Side-chain changes in a minibinder against a gamma-butyrobetaine hydroxylase-like protein

A loop phenylalanine, preceded by a lysine and a glutamine, marks the binding site on the target, a gamma-butyrobetaine hydroxylase-like N-terminal domain-containing protein from Pseudomonadota. Its partner here is a 68-residue minibinder. All structures and outcomes below are model predictions, not experimental measurements.

Target sequence: MSESEPSRVNPSRVSPTEISLHQKSRLLEIAYSDGFHFKYPCEYLRVFSTAAEVKVMKKPVHSKQQVNISLLDPQGTYALKISFDDGHDTGIYSWSTLHELGKNYEANWQGYLKRLEQHGLSRGDARITDKEGKVVIKLLYFIELAGISGKDEEEVTVPESVTNVETLLIWMRKRGERWQEAFEDNRLQVTVNKQFSEPYTLIEHGDEIAFVPRPK

Starting binder sequence: LRIRQYDYASLRDMTIERMTRAEFEALLAENPGADIISSPRNEYGGRRYWAYLVAFEDGRLALIYVDE

In the starting model, binder Ser38, Pro40, Leu53 and Leu63 gather around that phenylalanine, target Phe196. The binder's first strand pairs with the backbone of target Ile19 and Leu21, the following loop meets target Lys194 and Glu208, and its last two strands reach target Pro215. Each variant is made from, and compared with, the best design so far, called the working design.

D7Q+R18W+Y65E produces weaker predicted binding. Binder Asp7 has no stable contact and Arg18 only grazes the target, but Tyr65, in the fifth strand, rests on target Pro215 and hydrogen-bonds to the Pro213 backbone. Trading that ring for a charge is a plausible cost, although the changes are not separated and the variant cannot be placed reliably.

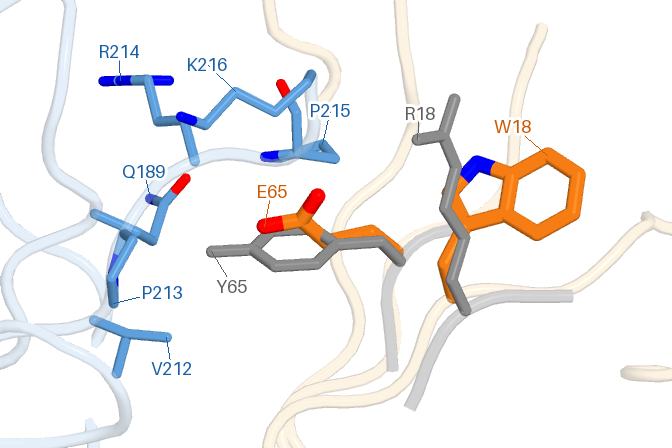
Y65E and R18W overlaid on the earlier pose near target Pro213, Pro215 and Lys216, with old side chains gray, new ones orange and target residues blue. Dashes in these pictures mark polar contacts in a single prediction; the discussion ignores those that don't recur across predictions.

Modelled binding deteriorates after L11E+R18A+Y65W. Binder Leu11 lies against target Lys194 and Glu208, where a glutamate might be repelled by the latter, and tryptophan may be too bulky at position 65. No dependable complex emerges to test either idea.

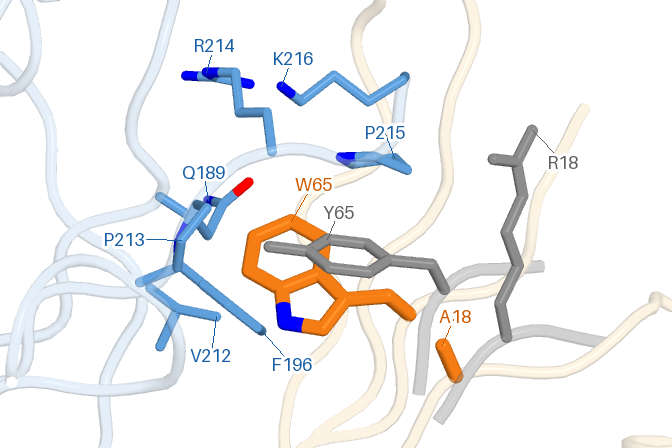
Y65W and R18A overlaid near target Phe196, Val212 and Pro215.

The computed outcome of Y65H alone is negative for binding. The pose becomes uncertain, but the result suggests that a smaller, more polar ring is a poor substitute for tyrosine against the hydrocarbon surface of target Pro215.

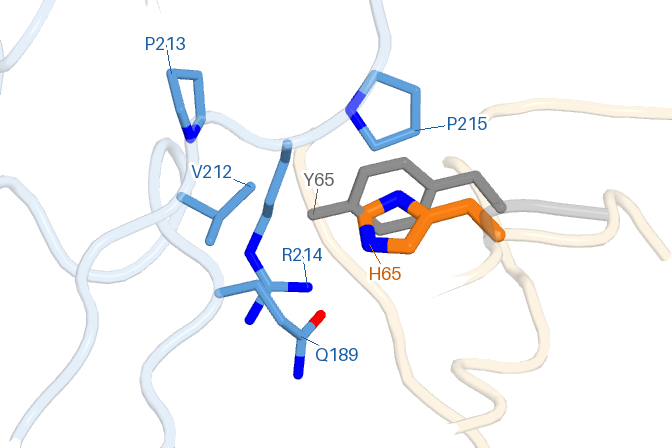
Y65H overlaid near target Val212, Pro213 and Pro215.

Next to the working design, D7V+I37V+Y49Q is predicted to bind worse. Binder Ile37 bonds to target Gln195 through its backbone, which valine could also do. Losing binder Tyr49, which bonds to target Arg214 and leans on Pro215, may matter more, but without a trustworthy pose the cause stays open.

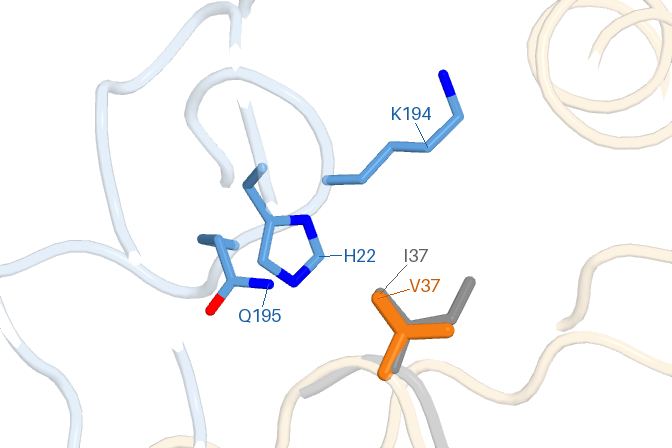
I37V overlaid near target His22, Lys194 and Gln195.

Under R4Y+Y6T+L11N, predicted affinity goes down. The binder gives up the arginine paired with target Glu18, the ring against target His22 and the leucine beside target Lys194. Any of these losses could explain why it finds no clear placement.

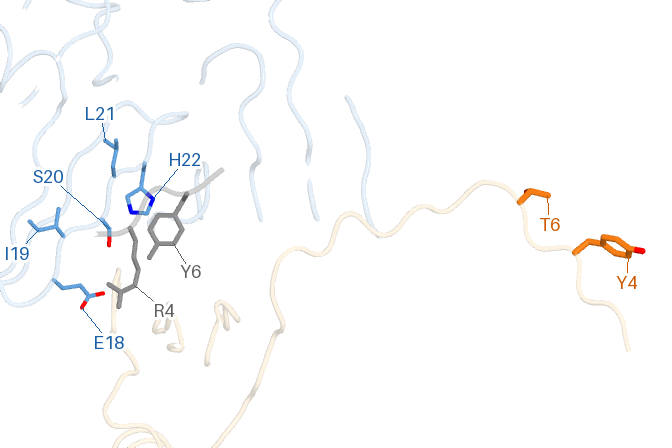
R4Y and Y6T overlaid near target Glu18, Ser20 and His22.

A9Q+S10W+I16V is computed to be unfavorable. Binder Ala9 and Ser10 hydrogen-bond to target Lys194 and Glu208 respectively, while second-strand Ile16 touches target Phe142 and Ile143. The variant's pose is unresolved, so crowding in the loop and thinner hydrophobic contact are only possibilities.

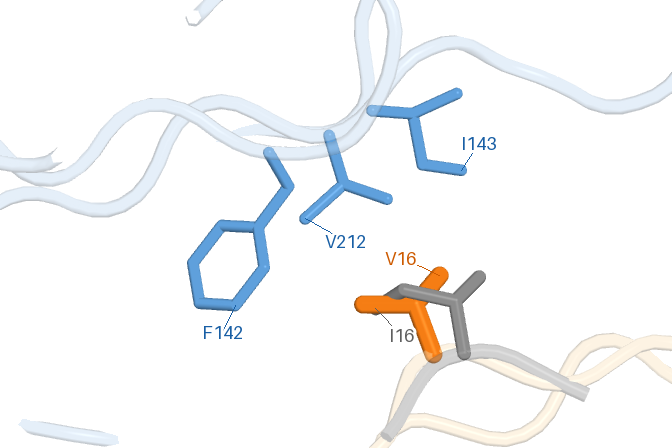
I16V overlaid near target Phe142, Ile143 and Val212.

P40M produces tighter predicted binding and enters the working design. Both residues meet target Phe196, but flexible methionine may fit the ring more closely and suit the binder's third strand better than proline. Elsewhere, binder Tyr44 gains contact with target Lys216, while binder Tyr65 loses its bond to target Pro213.

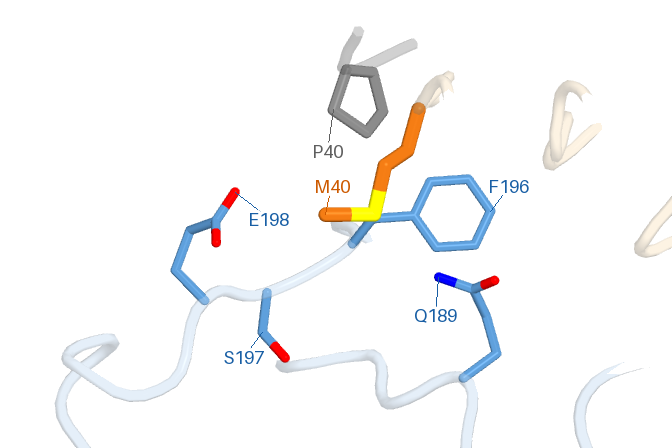
P40M beside target Gln189, Phe196 and Glu198.

Predicted binding deteriorates sharply after R4L+A9D+L53D, and no convincing complex forms. The salt bridge to target Glu18 is no longer possible, and a carboxylate replaces the binder leucine covering target Lys194 and Phe196. Stripping water from that charge would probably be costly, though its share of the loss is unknown.

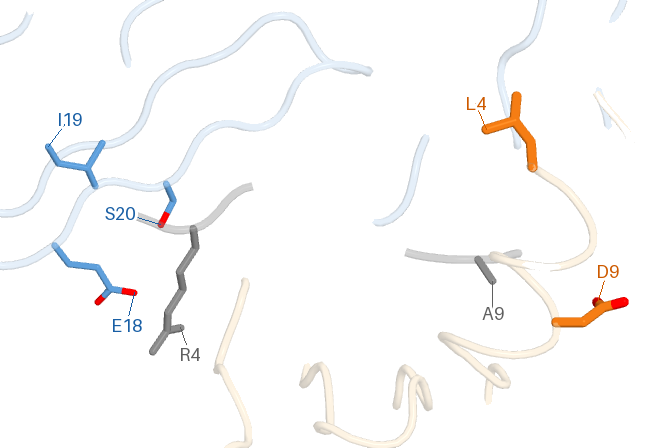
R4L and A9D overlaid, with target Glu18, Ile19 and Ser20.

For R4F+N42E+Y44K, the computed outcome is negative. Binder Phe4 preserves the strand pairing and touches target Glu18, but cannot pair with its charge. Binder Lys44 largely loses the tyrosine's contacts with target Asn186 and Lys216. A new salt bridge from binder Glu42 to target Arg214 apparently does not compensate.

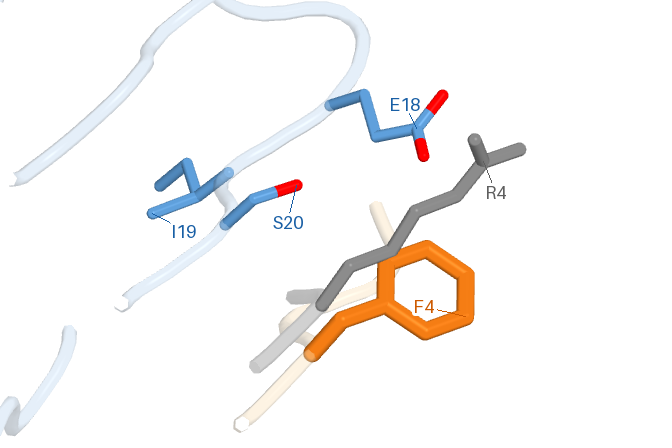
R4F beside target Glu18, Ile19 and Ser20.

The R2H+I3R+L53I variant is expected to bind about as well as the working design, and is not kept. The binder's first three residues release target Pro16, Ile19, Pro74 and Trp95, while Ile53 maintains contact with target Lys194 and Phe196. Either the binder's tip contributes little, or hydrogen bonds gained to target Gln195, Pro213 and Arg214 offset its loss.

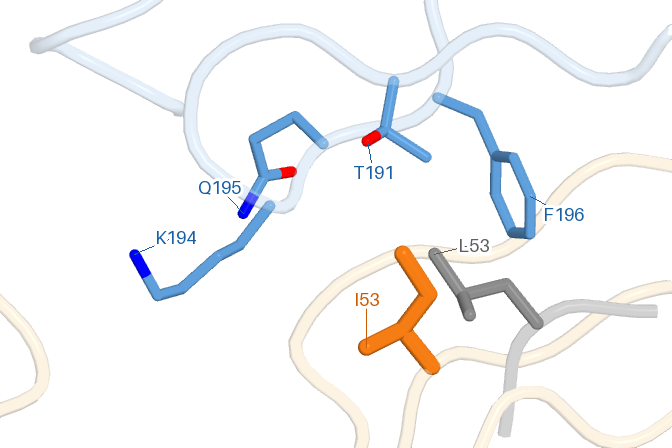
L53I beside target Thr191, Lys194 and Phe196.

Under R4P, modelled affinity goes down. Binder position 4 loses its salt bridge to target Glu18 and its backbone bonds to Ile19 and Leu21, and binder Arg2 also comes unpaired. Proline has neither a charge nor an amide hydrogen, which probably explains its poor fit along this strand edge.

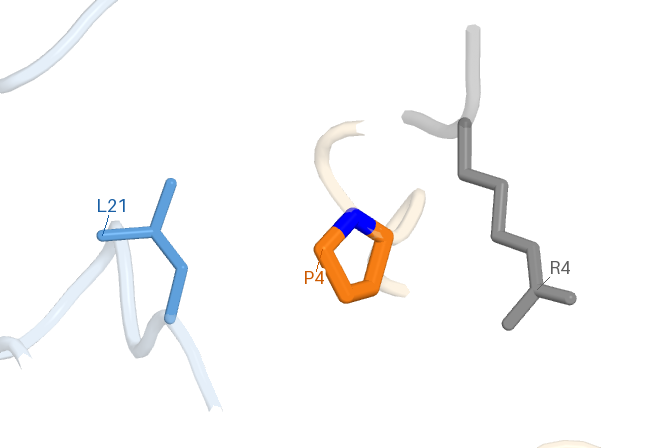
R4P near target Leu21, with the old binder overlaid on the new pose.

L11Q is predicted to be strongly unfavorable, leaving the binder without a well-defined position. Leucine here lies against target Lys194 and Glu208 and bonds to the latter through its backbone. Glutamine could offer the same backbone bond, so the loss points to a need for the nonpolar side chain.

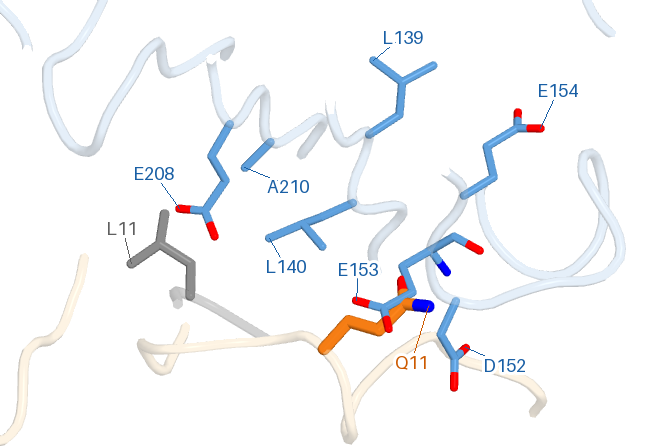
L11Q overlaid near target Leu140, Glu208 and Ala210.

R47K leaves predicted binding essentially unaltered and is not adopted. Binder Arg47, in the fourth strand, touches target Lys216 and bonds to its backbone, whereas lysine makes no lasting contact. That interaction may be peripheral, or balanced by new contacts from binder Asp7 to target His22 and Gln23.

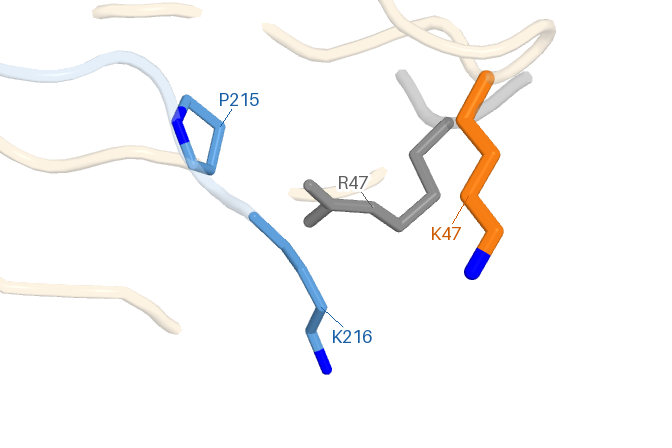
R47K beside target Pro215 and Lys216.

Modelled binding remains comparable after R12K, so the working design stands. The binder loop loses its salt bridge to target Glu153, which lysine merely brushes. Such a pairing may be worth little in competition with water, and contacts gained at target Lys194 and Gln195 may also compensate.

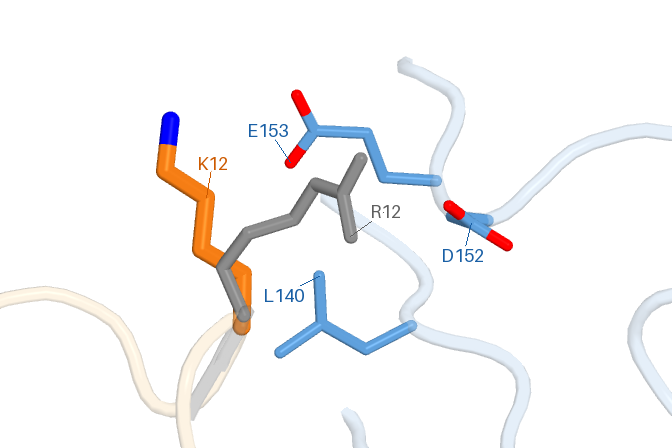
R12K beside target Leu140, Asp152 and Glu153.

The computed outcome of Y49M is flat, and the binder keeps its tyrosine. Methionine likewise rests on target Pro215, suggesting that nonpolar contact serves here even without an aromatic ring.

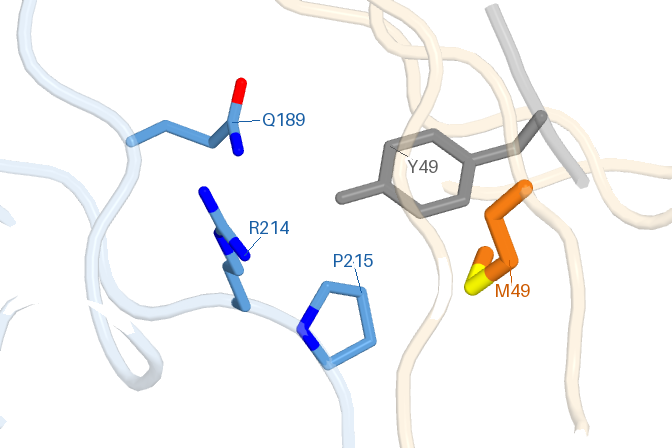
Y49M beside target Gln189, Arg214 and Pro215.

Next to the working design, Y6H is predicted to bind better, and it is carried forward. The local contacts do not explain this, since tyrosine touches target Ser20 and His22 and pairs with Leu21, while histidine makes only glancing contact. The benefit may lie elsewhere, as binder Ile3 reaches target Leu72 and binder Ser38 and Tyr49 gain hydrogen bonds to target Gln195 and Arg214 respectively.

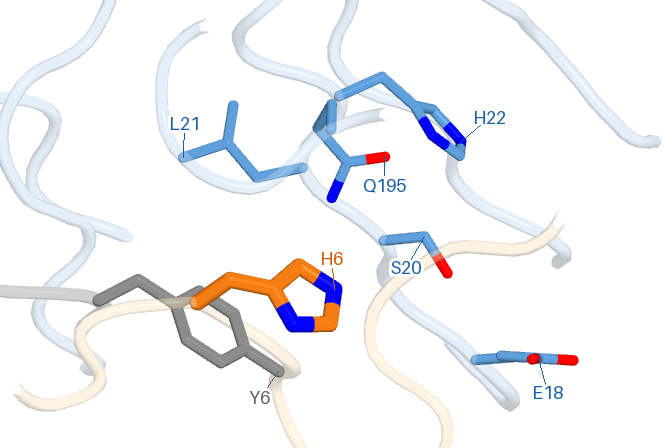
Y6H beside target Ser20, Leu21, His22 and Gln195.

Under S10G+I37V+Y49Q, expected affinity falls steeply and no reliable pose remains. Glycine may loosen the binder loop, and glutamine replaces the ring that meets target Arg214 and Pro215. Both variants containing I37V+Y49Q fare poorly, but neither change is examined alone.

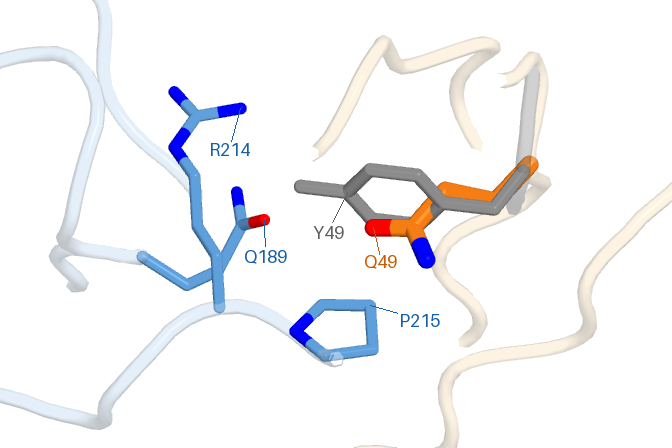
Y49Q overlaid near target Gln189, Arg214 and Pro215.

S38D+M40V+Y65F is computed to be favorable and is retained. Binder Asp38 keeps the hydrogen bond to the target Phe196 backbone and adds a salt bridge to target Lys39, despite the nearby like charge of target Glu29. Binder Val40 still meets the phenylalanine. Binder Phe65 gives up the bond to target Pro213 but stays against Gln189, Val212 and Pro215, suggesting that the ring matters more than the hydroxyl. The gain cannot be assigned to any one change.

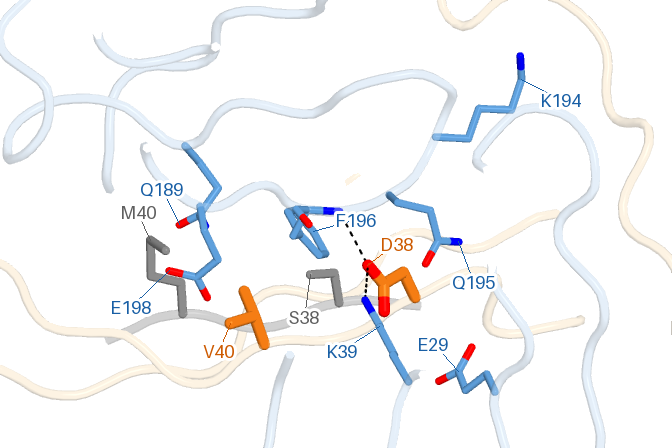
S38D and M40V beside target Glu29, Lys39, Gln195 and Phe196.

This last variant is the best overall. It differs from the start by Y6H+S38D+P40V+Y65F and is predicted to bind far better, with a confidently modelled interface in which binder His6 now hydrogen-bonds to target Ser20 and pairs with Leu21.

Final binder sequence: LRIRQHDYASLRDMTIERMTRAEFEALLAENPGADIIDSVRNEYGGRRYWAYLVAFEDGRLALIFVDE

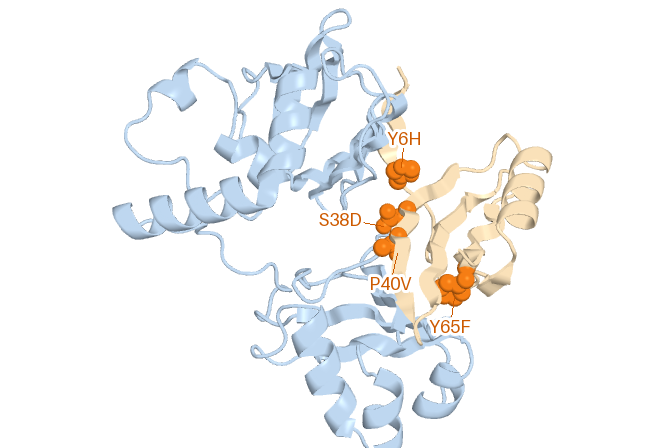
The whole final complex, with the target pale blue, the binder pale orange and side chains that differ from the start as orange spheres.

The predictions favor a binder that pairs a strand with target Ile19 and Leu21 and covers target Phe196, Val212 and Pro215 with nonpolar side chains. On the binder, that means arginine at position 4 facing target Glu18, leucine at 11, methionine or valine at 40, leucine or isoleucine at 53, tyrosine or methionine at 49, and phenylalanine or tyrosine at 65. Histidine is preferred to tyrosine at 6, and aspartate at 38, facing target Lys39, belongs to the best combination. Positions 2, 3, 12 and 47 tolerate the changes tried. The clearest things to avoid are proline at 4, glutamine at 11 and histidine at 65, while combined changes argue less directly against other replacements of binder Arg4, glutamine at 49 and aspartate at 53.